Substitutions in an antibody Fv modelled against an HTH luxR-type domain-containing protein

The target is an HTH luxR-type domain-containing protein from Bacteroidota, possibly a single domain of it, with the sequence: MYTGRYWVHLNMHHIPFSAPSVIVFNQRELMILNMIAEGLTNKEIGEKVFSSKRTVDSIRISMLRKSKSRNTAALIACSFRLGILT

The starting Fv, with its heavy chain (HC) and light chain (LC) each numbered sequentially, is: VH: EVQLEESGPELVRPGTSVKISCKASGYTFTDYIIGWVKQRPGHGFEWIGDILIGDGIVTNNEKFRGKAILTADTSSSTAYMQLSSLTSEDSAVYFCARLEEFDSALDYWGQGTSVTVSS VL: DIVLTQAAFSNPVTLGASASISCRSSKSVVDDDGDSYLYWYLQKPGQSPQLLIYQVSNLHSGAPDRFSGSGSGTDFTLRISRVEAEDVGVYYCAQGLNLILTFGGGTKLEIK

Computed backbone of the complex, before any changes:
């Protein structure tokens, strides 16, 4: 527990993410996020989750917006740093 | 039989909002996408956006971002489009249509909702 | 921005003859996987549009089999064999590449 004036100022976001600290991905989003981190294409992911690559792309874009990430690389980095991915 | 039934015609004042409904039947609502399309004489068809019903994810045409808000109620199998800050440019017929996920085709269309914005 | 260009009117045809309607795209409608996102819709007078052809050449199950689609690159054609009176209306091509839908201006089928 921190009671000094600088703990919040000096907390460990010296490398600030653009994303809020509260990001909620549902089970389907988490499955797709893991597959993106493994390097699968939208088509390959769609085949594995029985969805179109269009649907996978829509979900990817939604995750980018939720995390305020500029691109997929930023999404993955943010997800590891927040402990969403391990 | 797949059917999309839109709400009735709207006559509204500029600066107000309107909400159009699209009730789906004859298929599993959450398995499909609902798209919204605007038709005006001389302007053809303009895609407004679509909503992935099962996930609640919206894709907007940037021209309509801030103008149109797309939502759905899975318990009533109904999609909605709310248009805000209405002007005469918003006077049109608005269609909802079912977008097939794998081929991206608009395979079934509602009957259209006429919106007239008059001062 | 992908622009689809159609002539406003078809060449007039007699009932029972064949008709062709052209659509030209300003850019390719093919994605990285080779899938083409070109569609044809018919709007009959006073009705909602109906899907005829999806992904260039696939006939929608609710469309009469006298409709066929073809094309490559940026030039696409809808063909109607044995035109019937019920085929009167405006034919729109559309594209859906990269989650963005755009429509051609429509071609009105004229029957003599």
């Amino acid at each position: 527990m921190y009671t000094g004036r600088y703990w919040v100022h000096l907390n460990m976001h010296h490398i600030p993410f653009s994303a809020p600290s509260v990001i909620v991905f549902n089970q389907r989003e988490l499955m797709i996020l893991n597959m993106i981190a493994e390097g699968l294409t939208n088509k390959e992911i769609g085949e594995k989750v029985f969805s179109s690559k269009r649907t996978v792309d829509s979900i990817r874009i939604s995750m980018l917006r939720k995390s305020k990430s500029r691109n997929t690389a930023a999404l993955i980095a943010c997800s590891f740093r927040l402990g969403i991915l391990t | 039989e797949v059917q999309l039934e839109e709400s009735g015609p709207e006559l509204v004042r500029p600066g107000t909002s309107v909400k159009i409904s699209c009730k789906a039947s004859g298929y599993t609502f959450t398995d499909y996408i609902i798209g919204w399309v605007k038709q005006r004489p001389g302007h053809g068809f303009e895609w407004i956006g679509d909503i992935l019903i099962g996930d609640g994810i919206v894709t907007n045409n940037e021209k309509f971002r801030g103008k149109a808000i797309l939502t759905a109620d899975t318990s009533s199998s109904t999609a909605y489009m709310q248009l805000s800050s209405l002007t005469s440019e918003d006077s049109a017929v608005y269609f909802c249509a079912r977008l097939e996920e794998f081929d991206s085709a608009l395979d079934y269309w509602g009957q259209g909702t006429s919106v007239t914005v008059s001062s | 921005d992908i622009v689809l260009t159609q002539a406003a009117f078809s060449n007039p045809v007699t009932l029972g003859a064949s008709a062709s309607i052209s659509c030209r795209s300003s850019k390719s409608v093919v994605d990285d996987d080779g899938d083409s996102y070109l569609y044809w819709y018919l709007q009959k007078p006073g009705q909602s549009p109906q899907l005829l052809i999806y992904q260039v050449s696939n006939l929608h199950s609710g469309a009469p089999d006298r409709f066929s689609g073809s094309g490559s690159g940026t030039d696409f054609t809808l063909r109607i064999s044995r035109v019937e009176a019920e085929d009167v209306g405006v034919y729109y091509c559309a594209q859906g590449l990269n989650l963005i839908l755009t429509f051609g201006g429509g071609t009105k089928l004229e029957i003599k």

All structures and effects on binding are computational predictions, not measurements.

The first mutant combines HC Leu99→Met and LC Asp33→Ile. HC Leu99, in CDR-H3, lies against target Arg54, and LC Asp33, in CDR-L1, forms a salt bridge with target Lys53. The predicted binding outcome, relative to the starting design as baseline, is a large loss. The mutant cannot be placed reliably on the target. Isoleucine cannot pair with a lysine's charge, which may contribute, but the two substitutions are not separated.

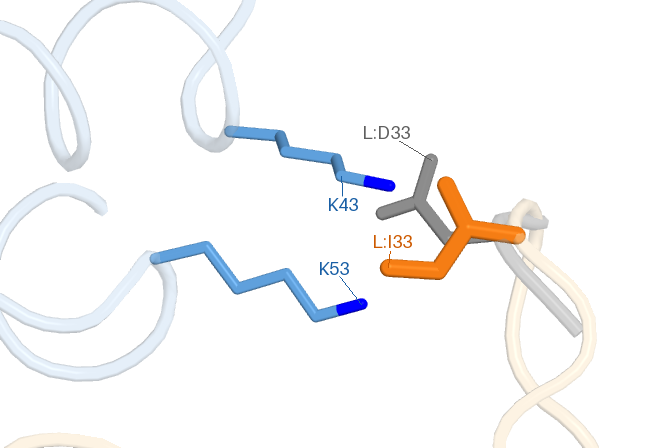
LC Asp33→Ile, overlaid on the baseline pose near target Lys43 and Lys53, with the old side chain gray, the new one orange and target residues blue. Only one of the repeated predictions is pictured each time, with dashes for its possible hydrogen bonds; a bond that most other predictions lack is treated as absent in the text.

The next mutant carries HC Ile33→Leu, HC Phe102→Gln and LC Asp35→Trp. HC Ile33 grazes target Arg54, HC Phe102 rests on target Ser51 and Ser52, and LC Asp35 pairs with target Lys53. Predicted affinity turns out much lower. No dependable pose emerges; losing an aromatic surface and a carboxylate together is a plausible cause.

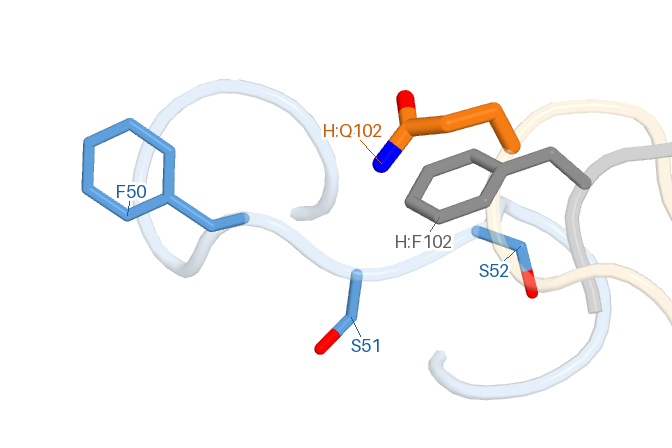
HC Phe102→Gln with target Phe50, Ser51 and Ser52.

HC Asp50→Gln, Ile57→Tyr and Glu101→Trp are made together. Asp50 forms a salt bridge with target Arg54, Ile57 contacts target Ile59 and Ser62, and Glu101 hydrogen-bonds to target Ser52 and Thr55. The computational call is much worse than the baseline. The binding mode is left uncertain. Neutralizing a partner of the arginine while adding two bulky rings may disturb both charge pairing and fit.

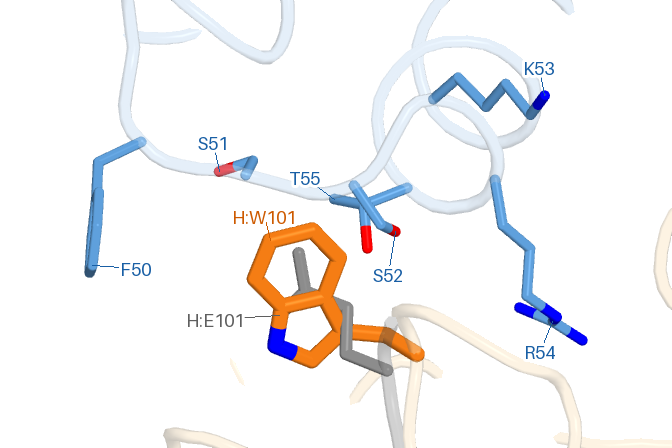
HC Glu101→Trp, overlaid on the baseline pose beside target Phe50 through Thr55.

HC Gly54→Lys is paired with HC Ser104→Asp. Gly54 has no consistent target contact, and Ser104 only brushes target Arg54. Against the baseline, the predicted outcome is a gain. HC Asp104 now lies along target Arg54 and forms a salt bridge with it, and HC Glu101 adds contact with target Ser51. HC Lys54 sits near the like charge of target Arg28, so the aspartate is the likelier contributor, although neither is tested alone. Both substitutions enter the baseline.

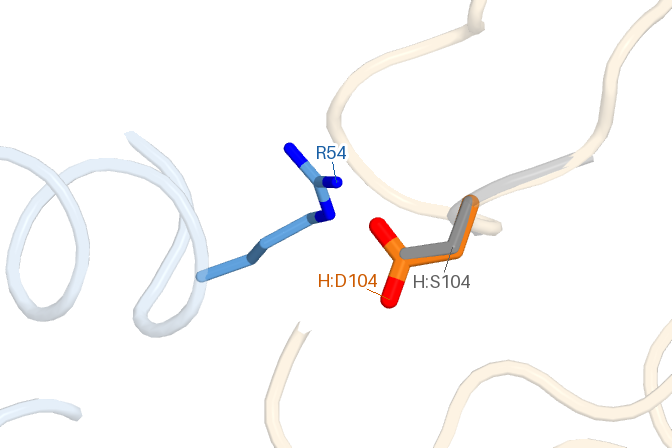
HC Ser104→Asp with target Arg54.

Another mutant combines HC Ile57→Leu, Val58→Asp and Glu101→His. Ile57 meets target Ile59 and Ser62, Val58 has marginal contact with target Arg65, and Glu101 lies against target Ser51, Ser52 and Thr55, hydrogen-bonding to the last two. Modelled affinity is far lower. Without a trustworthy pose the cause is unclear, though a ring at HC position 101 may fit poorly, as tryptophan also suggests.

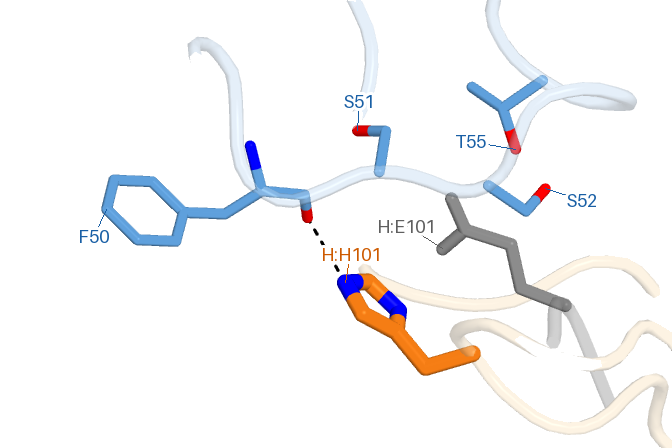
HC Glu101→His with target Phe50, Ser51, Ser52 and Thr55.

HC Glu101→Leu alters the same hydrogen-bonding residue and comes with LC Asn98→Asp, at a position with no regular target contact. The predicted call is worse. HC Leu101 holds only a backbone-to-backbone hydrogen bond with target Ser52, and LC Asp98 stays out of contact. HC Phe102 shifts from target Ser52 to Phe50, and HC Asp104 loses its salt bridge. New contacts from CDR-H2 to target Asn26 and Arg28 apparently do not compensate. A nonpolar side chain may be poorly suited to this hydroxyl-rich patch.

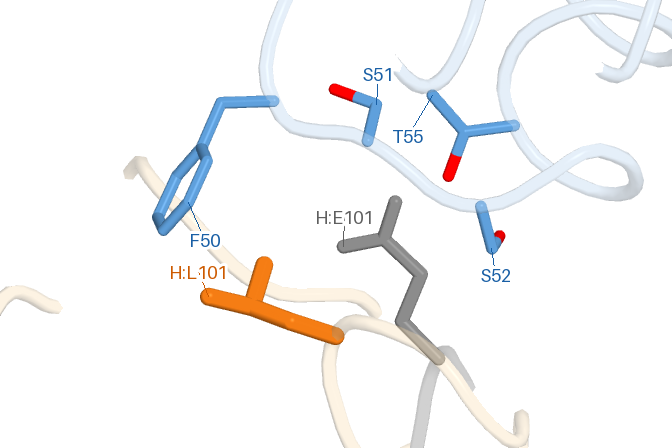
HC Glu101→Leu with target Phe50, Ser51, Ser52 and Thr55.

HC Leu99→Pro is combined with LC Tyr37→Phe. The leucine lies against target Arg54, while the tyrosine skims target Lys53. The computed binding outcome is a large loss relative to the baseline. LC Phe37 keeps the faint contact, but HC Pro99 no longer reaches the target, and HC Glu101 loses its backbone-mediated hydrogen bonds with target Ser52. Proline may both remove support for the arginine and distort CDR-H3, although the missing tyrosine hydroxyl could also matter.

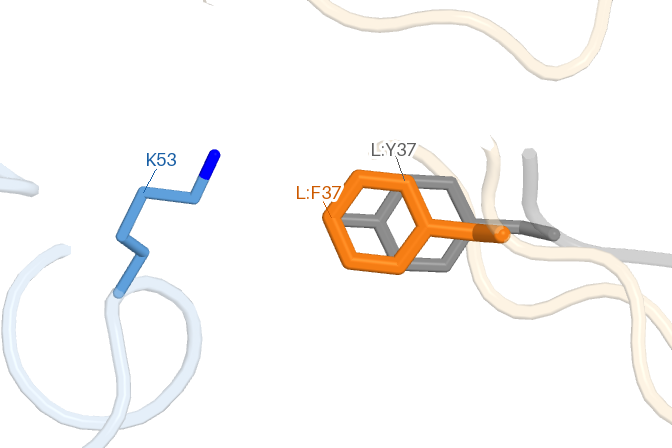
LC Tyr37→Phe with target Lys53.

HC Leu99→Gly and Phe102→Tyr change the residues that meet target Arg54 and the target Ser51–Ser52 loop, respectively. Affinity is predicted to be much lower. Gly99 is out of contact, and Tyr102 only grazes target Ser52. HC Glu101 gives up contacts with that serine, instead hydrogen-bonding to target Ser51 and pairing with target Arg28. CDR-H3 appears to slip, and the new polar contacts do not seem to replace the lost fit.

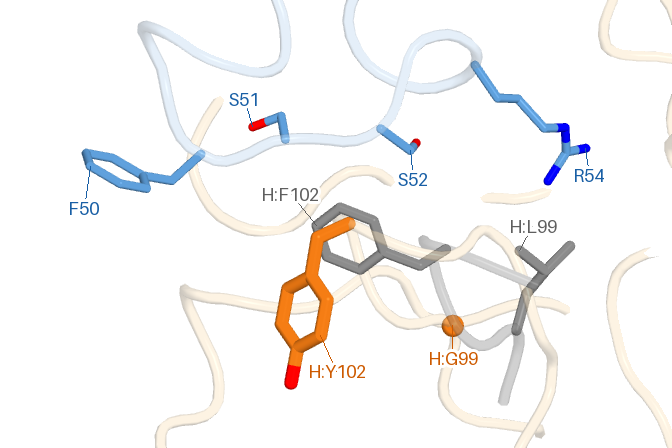
HC Phe102→Tyr and Leu99→Gly with target Phe50, Ser51, Ser52 and Arg54.

LC Asp31→Gln and Asp33→Tyr replace two residues that form salt bridges with target Lys53. The computational verdict is much worse. No reliable complex is obtained. Both replacements can hydrogen-bond but neither is charged, suggesting that polarity alone is insufficient around this lysine.

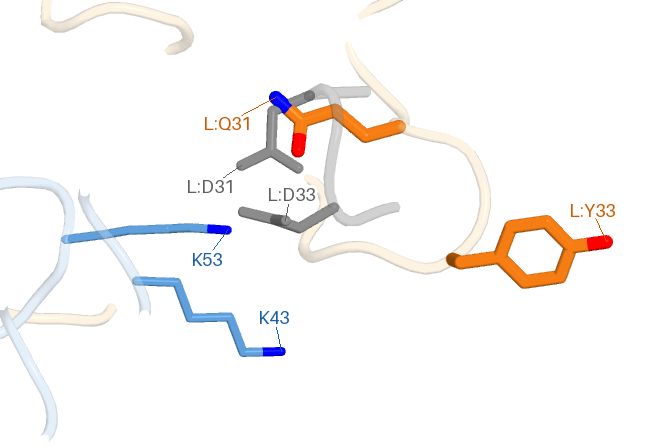
LC Asp33→Tyr and Asp31→Gln, overlaid on the baseline pose near target Lys43 and Lys53.

The next mutant has HC Asp50→Glu, Leu52→Tyr and Phe102→Asn. Asp50 pairs with target Arg54, Leu52 contacts target Thr55 and Ile59, and Phe102 covers target Ser51 and Ser52. Compared with the baseline, the expected outcome is a large loss. Glu50 keeps the salt bridge, and Tyr52 meets target Thr55 and Ser58 and hydrogen-bonds to the backbone of target Arg54. However, contact with target Ile59 is lost here, Asn102 scarcely reaches target Ser52, and HC Glu101 no longer rests on target Thr55. Poorer nonpolar fit may outweigh the added hydrogen bond.

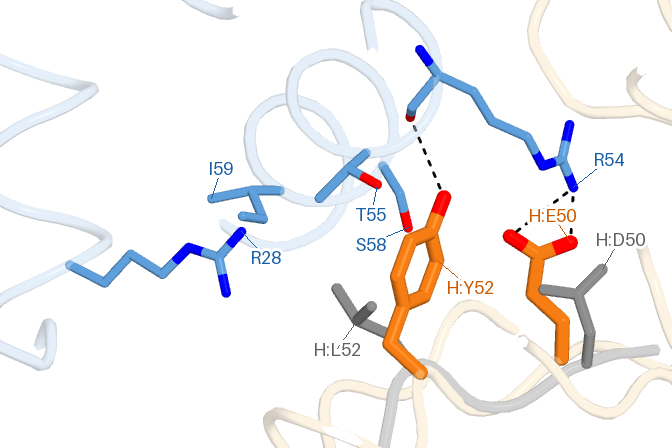
HC Leu52→Tyr and Asp50→Glu with target Arg28, Arg54, Thr55, Ser58 and Ile59.

HC Leu99→Asp and LC Asp31→Met alter a nonpolar contact with target Arg54 and a salt bridge with target Lys53, respectively. Predicted affinity turns out far lower. The mutant finds no well-defined pose. An acid near the arginine is evidently no guarantee of improvement: the leucine's shape may be needed, and the lysine loses a charged partner at the same time.

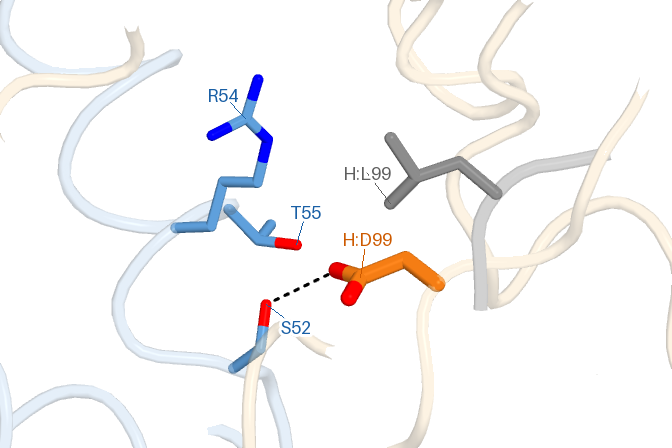
HC Leu99→Asp with target Ser52, Arg54 and Thr55.

LC Gly96→Gln is made alone, at a CDR-L3 position that has no persistent target contact. The predicted call is better. The glutamine lightly touches target Arg54, and HC Asp55 gains a hydrogen bond to target Asn26, while HC Glu101 loses close contact with target Ser51 and Thr55. The gain belongs to this substitution, but the contacts do not clearly explain it; filling space or steadying the loop are possibilities. LC Gln96 joins the baseline.

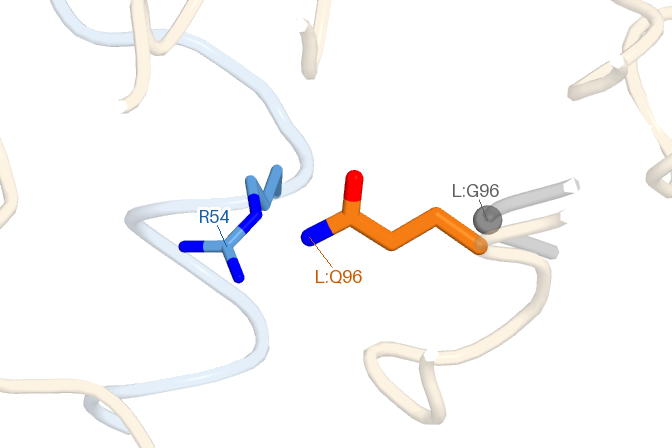
LC Gly96→Gln with target Arg54.

HC Asp55→Gly is paired with LC Leu99→Val. The aspartate hydrogen-bonds to target Asn26 and forms a salt bridge with target Arg28; the leucine spans target Arg54, Asp57 and Ser58. The modelled binding outcome is a large loss against the baseline. HC Gly55 makes no lasting contact, LC Val99 reaches only target Arg54, and HC Ile57 leaves target Ser62. Shortening both side chains probably loosens two separate parts of the interface.

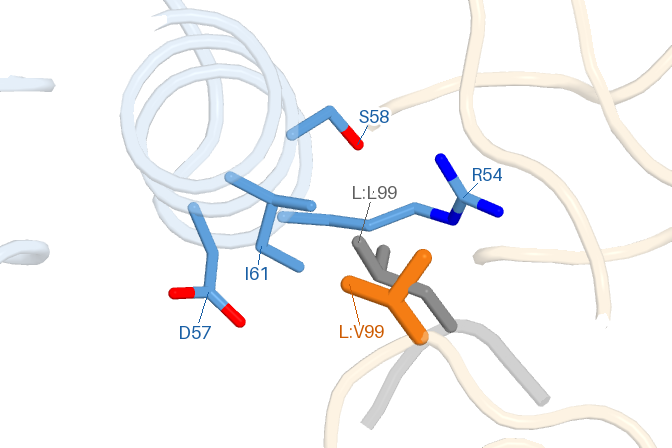
LC Leu99→Val with target Arg54, Asp57, Ser58 and Ile61.

HC Ile33→Thr, Asp55→Glu and Glu101→Gln are introduced together. Ile33 brushes target Arg54, Asp55 engages target Asn26 and Arg28, and Glu101 hydrogen-bonds to target Ser52 and Thr55. Computed affinity turns out higher. Glu55 preserves the aspartate's interactions and also lies against target Asn26, Glu29 and Ile59. Thr33 is out of contact, and Gln101 holds only a backbone-to-backbone hydrogen bond with target Ser52. HC Phe102 moves onto target Phe50, HC Asp104 trades its salt bridge for a hydrogen bond to target Ser52, and LC Leu99 gains a backbone hydrogen bond to target Arg54.

The CDR-H3 rearrangement resembles that of the HC Leu101 mutant, so it is unlikely to explain the gain alone. The longer reach of HC Glu55 is a plausible, unisolated contributor. All three substitutions are carried into the baseline.

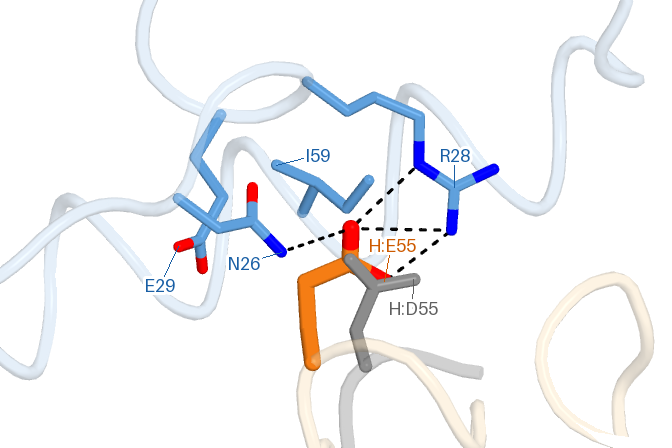
HC Asp55→Glu with target Asn26, Arg28, Glu29 and Ile59.

LC Asp33→Asn changes a residue that now contacts target Lys43 as well as pairing with target Lys53. The computational call is worse. The asparagine still meets target Lys43, but its salt bridge is gone. LC Asp31 and Asp35 also lose theirs to target Lys53, with Asp35 turning to target Lys43. Because this lone substitution preserves size while removing charge, it suggests that the charge holds the whole acidic cluster around the lysine.

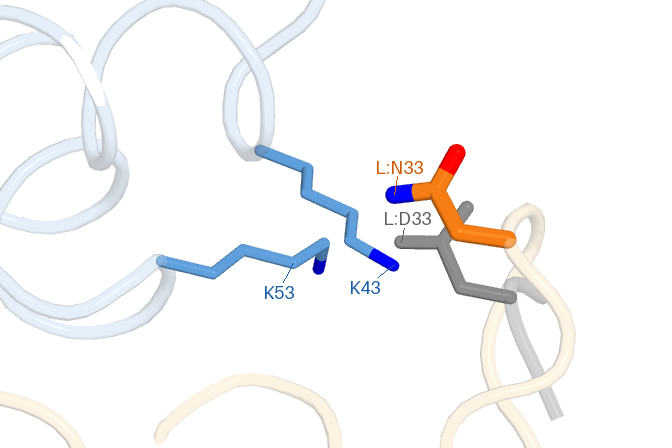
LC Asp33→Asn with target Lys43 and Lys53.

LC Val29→Leu, Ser36→Thr and His60→Tyr affect positions without stable target contacts. Relative to the baseline, the predicted outcome is a wash. The new residues also stay clear of the target, which probably explains the indifference, and they are not retained.

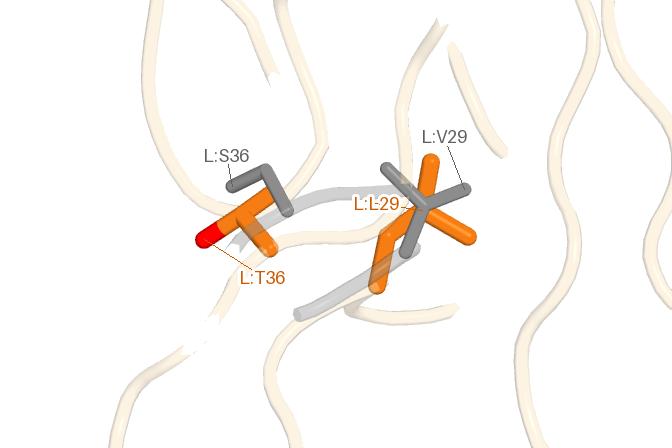
LC Val29→Leu and Ser36→Thr, with no target residue close enough to be drawn.

The best design overall carries HC Ile33→Thr, Gly54→Lys, Asp55→Glu, Glu101→Gln and Ser104→Asp, plus LC Gly96→Gln. It is predicted to bind far better than the start, with moderate confidence in the modelled interface. Its sequence is: VH: EVQLEESGPELVRPGTSVKISCKASGYTFTDYTIGWVKQRPGHGFEWIGDILIKEGIVTNNEKFRGKAILTADTSSSTAYMQLSSLTSEDSAVYFCARLEQFDDALDYWGQGTSVTVSS VL: DIVLTQAAFSNPVTLGASASISCRSSKSVVDDDGDSYLYWYLQKPGQSPQLLIYQVSNLHSGAPDRFSGSGSGTDFTLRISRVEAEDVGVYYCAQQLNLILTFGGGTKLEIK

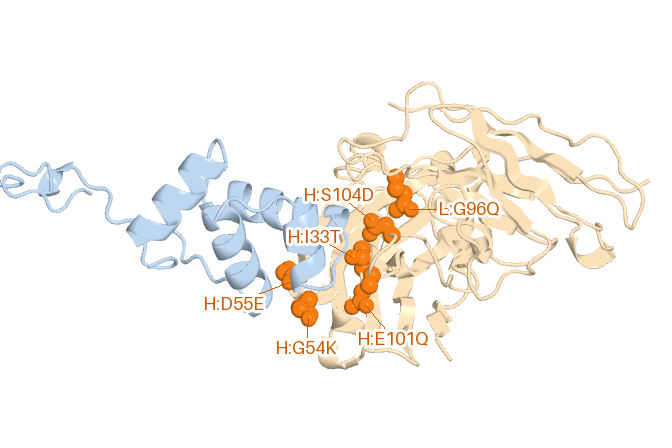
The final complex, with the target pale blue, the binder pale orange and side chains that differ from the start as orange spheres.

The predictions favor a binder that meets this target's basic residues with carboxylates: LC Asp31, Asp33 and Asp35 around target Lys53, HC Asp50 at target Arg54, and HC Glu55 reaching target Arg28 and Asn26. They also favor leucines at HC 99 and LC 99 against target Arg54, with HC Asp104 alongside and glutamine over glycine at LC 96. Aliphatic HC Leu52 and Ile57 cover the target helix from Thr55 to Ser62, and HC Phe102 meets target Phe50. HC position 101 bonds to target Ser52 through its backbone and appears to suit a flexible polar side chain, which need not be charged.

The predictions disfavor neutralizing the CDR-L1 aspartates, replacing HC Leu99 or Phe102, shortening HC 55 or LC 99, and placing rings or leucine at HC 101. Of these, only the cost of neutralizing LC Asp33 is isolated; the rest are inferred from combined substitutions.